User: The target is a BTB domain-containing protein from Scleractinia: MAAASPPSGASDNTSTPSKISTCKPELDFSNPWKMSDLVLVVENKRFHVHRTILSMCSPVFDRMLSSDFKEKTATEIPLPGKKADEIEELLRSIYPYVEHKICEENSFSLLELSCEYQLDRLKTRCEKYFMYKSMTNDEALEFVVMAQRHQLSNELIQRCMQRFVSQETNWETLKKNELFSQLEPRYSQQLVEERVKYLEKRLTSCKSTIEVLKMKKSDKDDDDHGPCSYRRHFMMRKRFRELEHSSPFD

The starting binder is a nanobody, numbered sequentially: DVQLVESGGGLVQPGGSLRLSCAYSGSISSILKADWYRQAPGKERELVAGIRIGSGGKADSTNYADSVKGRFTISRDSAKNTVYLQMNSLKPEDTAVYYCNAFDYVDEIYQDYWGQGTQVTVSS

Backbone model:
């Protein structure tokens, strides 16, 4: 077990007082702060962060930062191919004591990054957002394509596909969307199967309605008491009989 | 499929030298870091040396376990897609199976790759 004497040395907290507002202050990663010991470099922007937080939240960062050596020099870790604004949103979403909301503008990138860095808590939050998000057909396709790439929860994918199938979606319009061709065969086959089941159910309902209408027509042909829609016809026959018996002076 | 193949191990007398090679079947430009580990019989695998591959004109950075600092040097040759561990002034304590490890980022996926290991034995 490593000897872990806590370092003495509380930092001087006499820094310039901030002007207080009722809004929560946002975290600022641009300069070293409270025990930060790692710098992420994204698009020439530097984010001062904490190894412990990243390693605890993300097995990918844990592996990326793995070292058994006792050196205190801050390490700069580039994240090539990442966008600085998206990484900033990610960091704000995983740091404690900051409520950073998932919204339309950050939802897809946060979900994708949470999968890439295996950030299970953020991933769960994003999946809940997408579970209850109202989506157009195009948005649902975009989500499923992203989800298949990252092997997201089958239950979430099924729910999105079920809503997609149960909407009054024109099949020809769906197939024209370029994202449709990116679906794995298992999902496109499932979509077709679910659509067929939906249509068979509607067909059964239509057949039942036709049988009821056939029974109402048979009752009318027997000159019996008909449904309400035929009461006016029946009442008109009664009125004609009354007119035949009544005198014009009447 | 990505593979790592170690070579260069063997038997050497104390004070001798060996150079281990780790050939990466993919492009070394996708590797973020490469490490050498070793595992002696009955002991846990331990990190010996690491190299973080520089990008965008930045130089590589290296680090070493205290037990090998000054004796071992990690380097790479990008034209050959190979990482090297130059081991000088070898001691019986350096006897172990040495493993190469690469951590890469390809097609939006972070992955580890391990070689099968190469035996280094330092004895008279």
């Amino acid at each position: 077990m490593a000897a872990a004497s806590p370092p003495s040395g509380a930092s001087d907290n006499t820094s310039t007082p901030s002007k207080i507002s009722t809004c929560k202050p946002e975290l600022d990663f641009s300069n070293p702060w409270k025990m930060s010991d790692l710098v992420l470099v994204v698009e020439n922007k530097r984010f001062h962060v904490h190894r412990t937080i990243l390693s605890m939240c993300s097995p990918v960062f844990d592996r990326m930062l793995s070292s058994d050596f006792k050196e205190k020099t801050a390490t700069e870790i580039p994240l090539p191919g990442k966008k600085a604004d998206e990484i900033e949103e990610l960091l704000r979403s995983i740091y404690p004591y900051v409520e950073h909301k998932i919204c339309e503008e950050n939802s897809f990138s946060l979900l994708e990054l949470s999968c890439e860095y295996q950030l299970d808590r953020l991933k769960t939050r994003c999946e809940k957002y997408f579970m209850y998000k109202s989506m157009t057909n195009d948005e649902a396709l975009e989500f499923v394509v992203m989800a298949q790439r990252h092997q997201l929860s089958n239950e979430l994918i099924q729910r999105c596909m079920q809503r997609f199938v149960s909407q009054e979606t024109n099949w020809e319009t769906l197939k024209k969307n370029e994202l449709f061709s990116q679906l794995e065969p298992r999902y496109s086959q499932q979509l077709v199967e679910e659509r067929v089941k939906y249509l068979e159910k509607r067909l059964t309902s239509c057949k039942s309605t036709i049988e009821v209408l056939k029974m109402k027509k048979s009752d009318k042909d027997d000159d019996d008491h008909g449904p309400c829609s035929y009461r006016r016809h029946f009442m008109m026959r009664k009125r004609f009989r009354e007119l035949e018996h009544s005198s014009p002076f009447d | 499929d990505v593979q790592l193949v170690e070579s260069g191990g063997g038997l050497v007398q104390p004070g001798g030298s060996l150079r281990l090679s780790c050939a990466y079947s993919g492009s070394i430009s996708s590797i973020l870091k490469a490490d050498w580990y070793r595992q002696a019989p009955g002991k846990e695998r331990e990190l010996v040396a690491g190299i973080r591959i520089g990008s965008g004109g930045k130089a590589d950075s290296t680090n070493y376990a205290d037990s090998v600092k000054g004796r071992f040097t990690i380097s790479r040759d990008s034209a050959k897609n190979t990482v090297y561990l130059q081991m000088n002034s070898l001691k019986p304590e350096d006897t172990a199976v040495y493993y190469c490890n690469a951590f890469d980022y390809v097609d939006e996926i972070y992955q580890d790759y391990w070689g099968q290991g190469t035996q280094v034995t330092v004895s008279s």

Expert: All structures and outcomes here are a model's predictions, unverified by measurement.

User: The first variant changes the binder with p.Arg52Phe, p.Lys58Leu and p.Glu108Asp. In CDR2, Arg52 contacts target Met64 and Ile77, while Lys58 grazes target Glu76. In CDR3, Glu108 salt-bridges target Arg149. Is the variant predicted to lose affinity?

Expert: Yes, a large loss is predicted, with no reliable binding pose. The shorter aspartate may not reach Arg149, but any of the changes could be responsible. The start remains the working design.

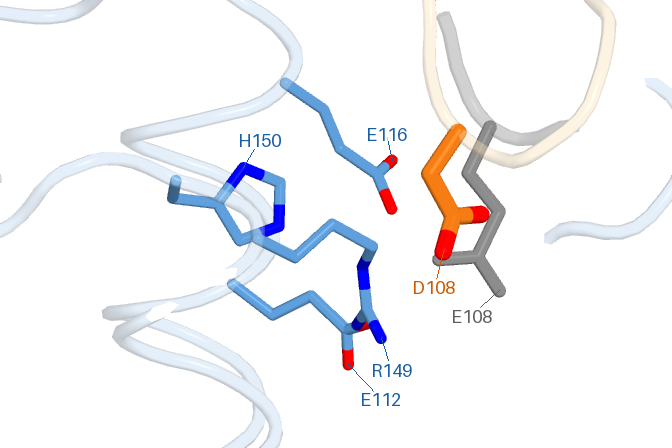
p.Glu108Asp near target Glu112, Glu116, Arg149 and His150, with the old side chain gray, the new orange and target residues blue. Each close-up shows one of several predicted models, with close polar atoms joined by dashes; a bond that most other predictions lack is treated as absent in the text.

User: Take p.Arg52Phe and p.Lys58Leu with p.Leu32Val instead. Leu32, in CDR1, has no stable target contact. Is this expected to enhance or reduce affinity?

Expert: It is expected to enhance it, and becomes the working design. The binder shifts, losing Lys33's hydrogen bond to target Ser66. Val32 now meets target Met64, Phe52 rests against Met64, Ile77 and Pro78, and Leu58 reaches Val41 and Pro78. Nonpolar side chains probably suit this greasy patch better than charged ones, though no change is tested alone.

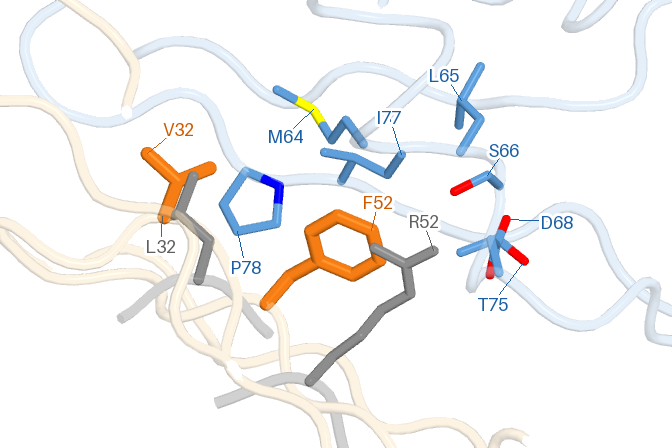
p.Arg52Phe and p.Leu32Val near target Met64, Ile77 and Pro78.

User: Next come p.Asp35Thr, p.Ser55Met and p.Ala59Leu. Asp35 hydrogen-bonds to target Ser67, while Ser55 and Ala59 brush target Pro80 and Pro78. Should I expect binding to stay intact or change?

Expert: Expect a change for the much worse, with no dependable pose. Losing the hydrogen bond or crowding the prolines might explain it. The working design stands.

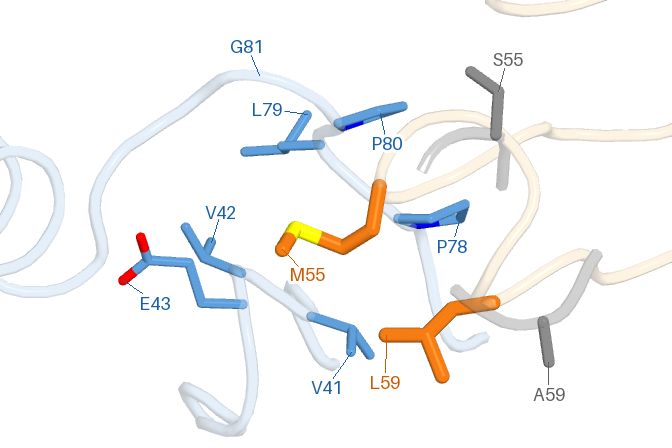
p.Ser55Met and p.Ala59Leu, overlaid on the earlier pose, near target Pro78 and Pro80.

User: Gly54, in CDR2, skims target Pro78. Does p.Gly54Ser cost any predicted binding?

Expert: Yes, predicted binding falls, so Gly54 stays. Serine leans on Pro78, but Leu58 loses that contact and Val32 leaves target Met64. Even a small side chain may displace the loops here.

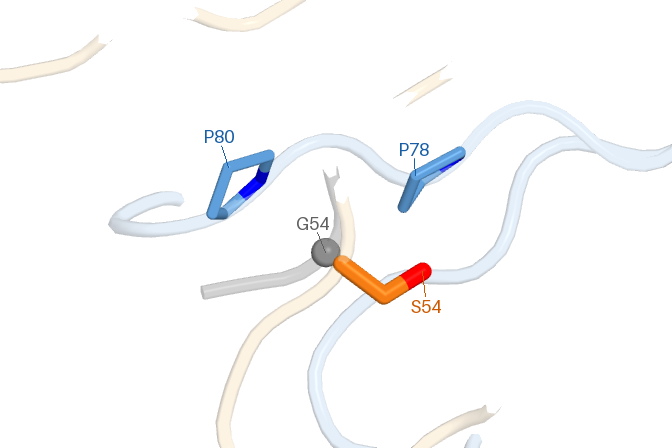
p.Gly54Ser near target Pro78 and Pro80.

User: Asp104, in CDR3, makes no lasting target contact. Does p.Asp104Ser make the modelled binder stickier?

Expert: Yes, it is predicted to be stickier, and becomes the working design. Serine has no steady contact either, and Glu108 stops resting against target Glu116, so the contacts don't explain the gain.

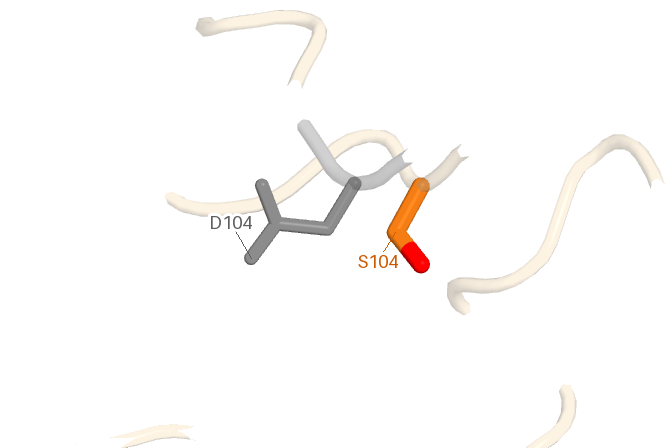
p.Asp104Ser, with no target residue close enough to draw.

User: Tyr105, in CDR3, hydrogen-bonds to target Lys82 and Glu116 and lies against the latter. Is the p.Tyr105His variant predicted to lose affinity?

Expert: No, predicted affinity is about the same, and the working design keeps tyrosine. Histidine only grazes both residues, suggesting those hydrogen bonds contribute little.

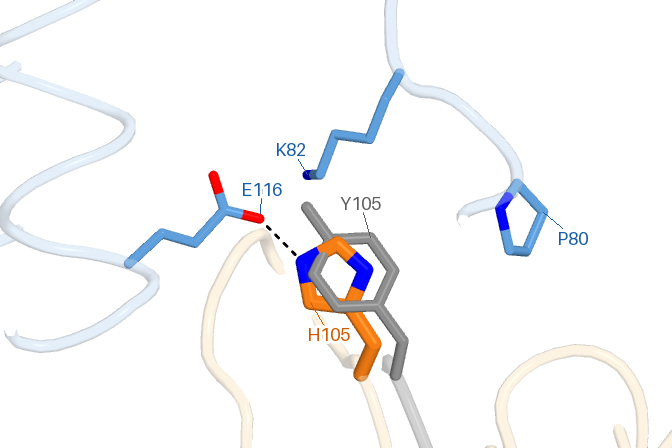
p.Tyr105His near target Lys82 and Glu116.

User: Now p.Phe52Trp, p.Ser55Ile and p.Phe103Tyr. Phe52 contacts target Met64, Thr75 and Ile77, Ser55 brushes Pro78, and Phe103 covers Val60, Arg63 and Met64. Are these expected to enhance or reduce affinity?

Expert: They are expected to reduce it sharply, leaving no convincing pose, and are dropped. Each adds bulk, so crowding is plausible, but the culprit is unknown.

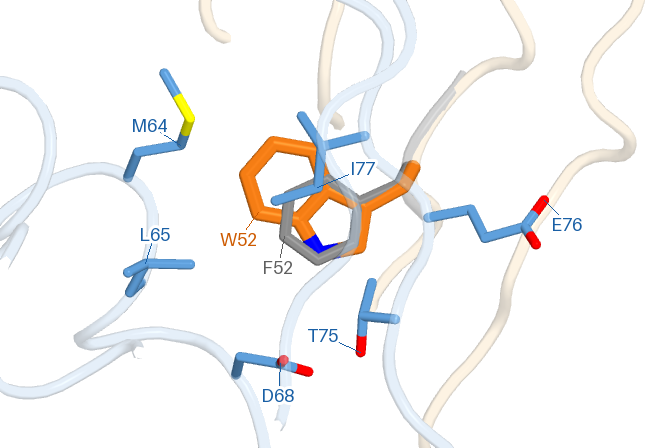
p.Phe52Trp, overlaid on the earlier pose, near target Met64, Thr75 and Ile77.

User: Tyr110, in CDR3, nestles against target Val60, Met64 and Tyr117, hydrogen-bonding to the last. Should I expect p.Tyr110Arg to leave binding intact or change it?

Expert: Expect far weaker binding, with no settled pose, so tyrosine stays. This largely nonpolar site probably favors an aromatic ring over a flexible, charged chain.

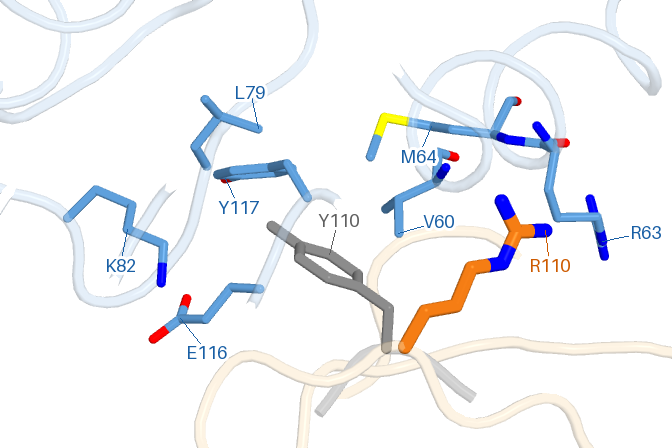
p.Tyr110Arg, overlaid on the earlier pose, near target Val60, Met64 and Tyr117.

User: Consider p.Lys33His, p.Asn101Gln and p.Glu108Gln. Lys33 and Asn101 hydrogen-bond to target Ser67 and Arg63, respectively. Glu108 pairs with target Arg149, close to the like-charged Glu112 and Glu116. Is there a predicted cost in binding?

Expert: Yes, a heavy predicted cost, with no reliable pose, so none is kept. Glutamine at 108 could ease repulsion but forfeits the salt bridge, and the other changes may disrupt hydrogen bonds. Their effects can't be separated.

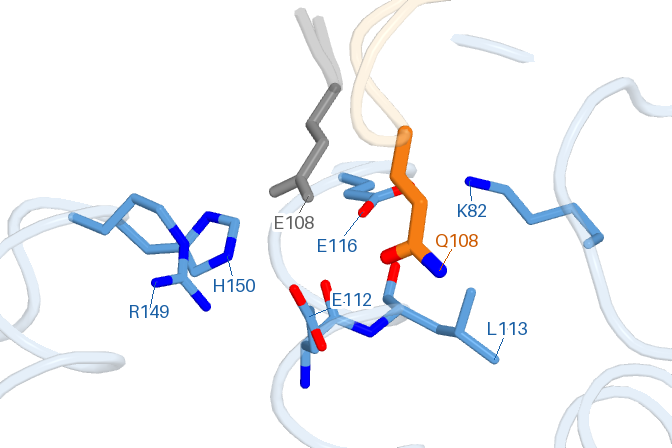
p.Glu108Gln, overlaid on the earlier pose, near target Glu112, Glu116 and Arg149.

User: Asp112, in CDR3, lies against target Arg63 in a salt bridge. Does p.Asp112Gly make the modelled binder stickier?

Expert: No, it is predicted to be far less sticky, and finds no clear pose. Glycine removes the charge and may loosen the loop, so the pairing with Arg63 likely matters. Aspartate stays.

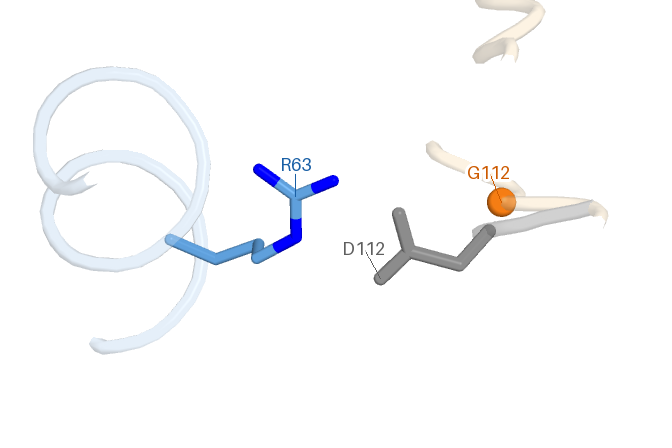
p.Asp112Gly, overlaid on the earlier pose, near target Arg63.

User: Back to Tyr110, against target Val60, Met64 and Tyr117. Is the p.Tyr110Pro variant predicted to lose affinity?

Expert: Yes, the predicted loss is large, with no credible pose, and it is discarded. Like arginine, proline lacks the aromatic ring and hydroxyl that seem to fit here, and it may also distort the backbone.

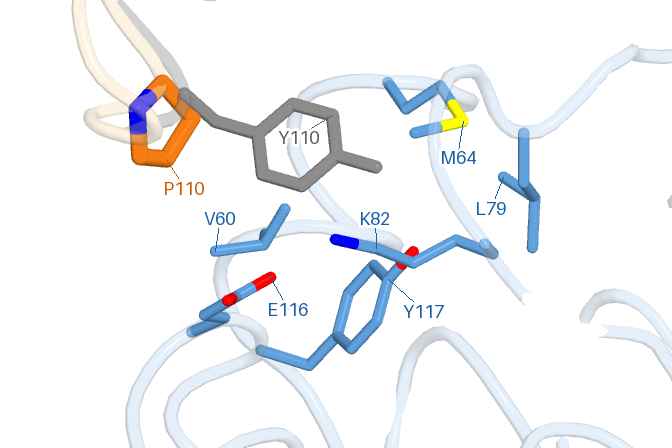
p.Tyr110Pro, overlaid on the earlier pose, near target Val60, Met64 and Tyr117.

User: Asn101, in CDR3, hydrogen-bonds to target Arg63. Is p.Asn101Pro expected to enhance or reduce affinity?

Expert: It is expected to reduce it greatly, leaving the pose uncertain, so asparagine stays. Proline's side chain cannot make that bond, and may bend the base of the loop.

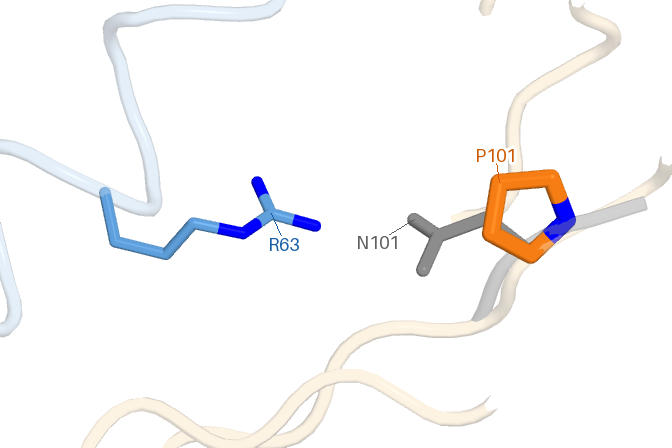
p.Asn101Pro, overlaid on the earlier pose, near target Arg63.

User: Leu58 rests on target Val41, Glu76 and Pro78. Should I expect p.Leu58Phe to leave binding intact or change it?

Expert: Expect a change for the worse, so leucine stays. Phenylalanine keeps Val41 but trades the other two for target Asn44 and Arg46. The ring may be too large to sit beside Pro78.

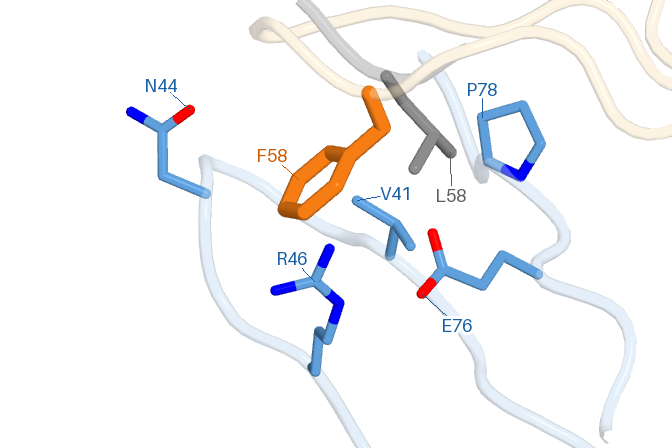
p.Leu58Phe near target Val41, Asn44, Arg46 and Pro78.

User: Now p.Val32Pro, p.Ser55Gly and p.Asp112Ile. Val32 touches target Met64, Ser55 skims Pro78, and Asp112 salt-bridges Arg63. Do they cost any predicted binding?

Expert: Yes, predicted binding drops steeply, with no trustworthy pose, and none carries forward. Losing the salt bridge would fit the result with glycine at 112, though the other changes could contribute.

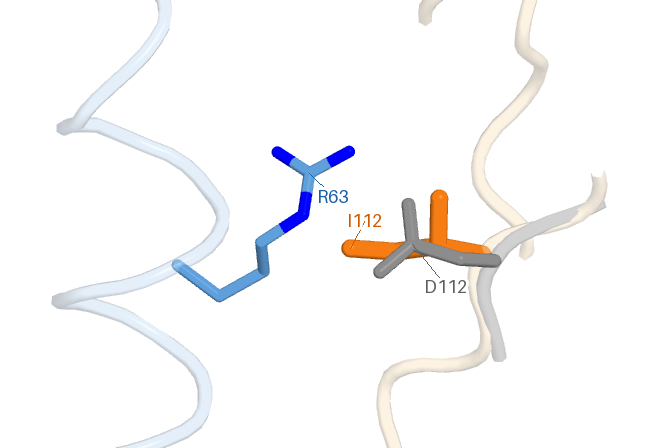
p.Asp112Ile, overlaid on the earlier pose, near target Arg63.

User: Val106, in CDR3, has no consistent target contact. Does p.Val106Ser make the modelled binder stickier?

Expert: Yes, it is predicted to be stickier, and becomes the working design. Serine makes no steady contact itself. Elsewhere, Phe52 gains target Pro78, Leu58 swaps target Val41 for Pro80, and Ser61 hydrogen-bonds to the backbone of target Glu76, while Tyr105 loses both hydrogen bonds. The benefit is probably indirect, perhaps from CDR2 settling differently.

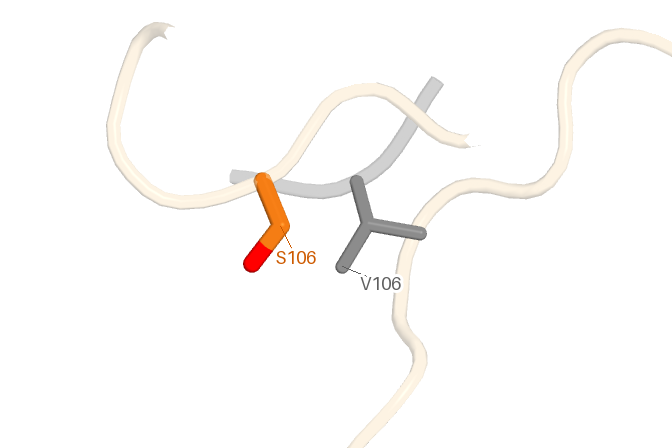
p.Val106Ser, with no target residue close enough to draw.

User: Phe52 now spans target Thr75, Ile77 and Pro78. Is the p.Phe52Leu variant predicted to lose affinity?

Expert: Yes, a large loss is predicted, so phenylalanine stays. Leucine keeps only Ile77 and the binder shifts. Lys33 and Asp35 lose their hydrogen bonds to target Ser67, turning to Met64 and Arg63, respectively, while Ser55 meets Pro78. The flat ring apparently fills this patch in a way leucine cannot.

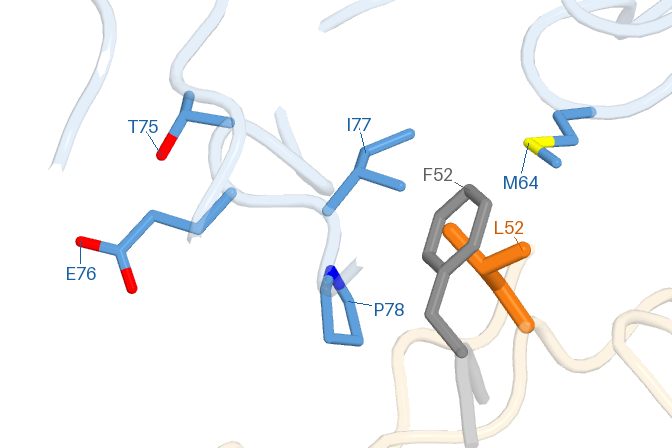
p.Phe52Leu near target Thr75, Ile77 and Pro78.

User: Asp107, in CDR3, has no stable target contact. Is p.Asp107Gly expected to enhance or reduce affinity?

Expert: It is expected to do neither, and the working design stands. Glycine has no steady contact either, and a new salt bridge between binder Lys69 and target Glu71 brings no evident gain.

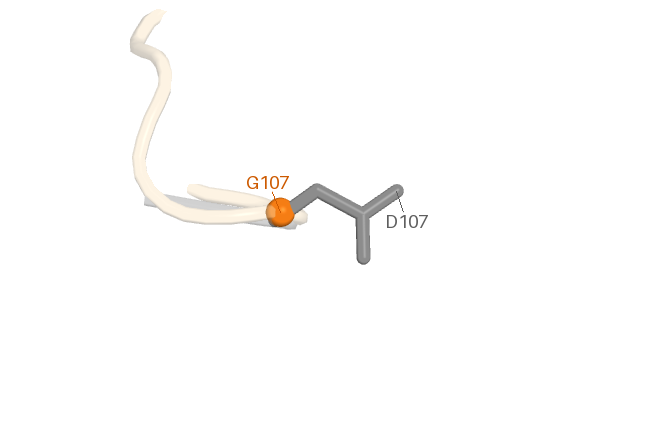
p.Asp107Gly, with no target residue close enough to draw.

User: Which design is best overall?

Expert: The one carrying p.Leu32Val, p.Arg52Phe, p.Lys58Leu, p.Asp104Ser and p.Val106Ser, which has a confidently modelled interface and is predicted to bind far better than the start: DVQLVESGGGLVQPGGSLRLSCAYSGSISSIVKADWYRQAPGKERELVAGIFIGSGGLADSTNYADSVKGRFTISRDSAKNTVYLQMNSLKPEDTAVYYCNAFSYSDEIYQDYWGQGTQVTVSS

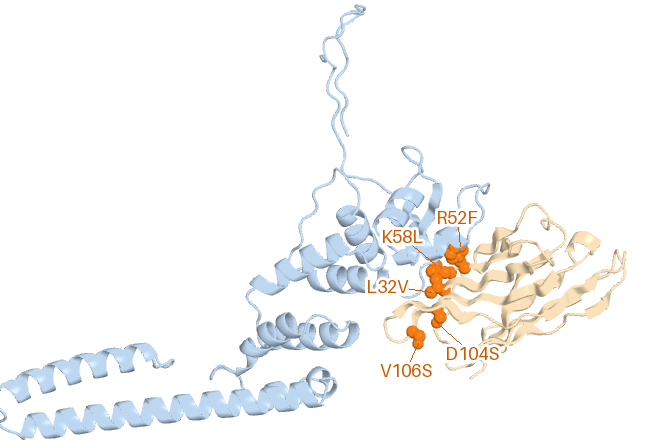
The final complex, with the target pale blue, the binder pale orange and changed side chains as orange spheres.

User: What does this target want from a binder?

Expert: The predictions favor nonpolar side chains of the right size around target Met64, Ile77, Pro78 and Pro80: phenylalanine at binder position 52, leucine at 58 and perhaps valine at 32, with glycine kept at 54. They favor Asn101 and an acidic Asp112 facing target Arg63, and an aromatic Tyr110 against target Val60.

Binder Phe103 on target Met64, Glu108 paired with target Arg149, and Lys33 and Asp35 bonded to target Ser67 also look worth keeping, though they are only changed in combination. Serine is favored at binder positions 104 and 106, outside direct contact, while 105 tolerates histidine and 107 glycine. The predictions argue against shrinking the binder's Phe52, enlarging Gly54 or Leu58, removing Tyr110's ring, or giving up either Asn101 or Asp112 opposite target Arg63.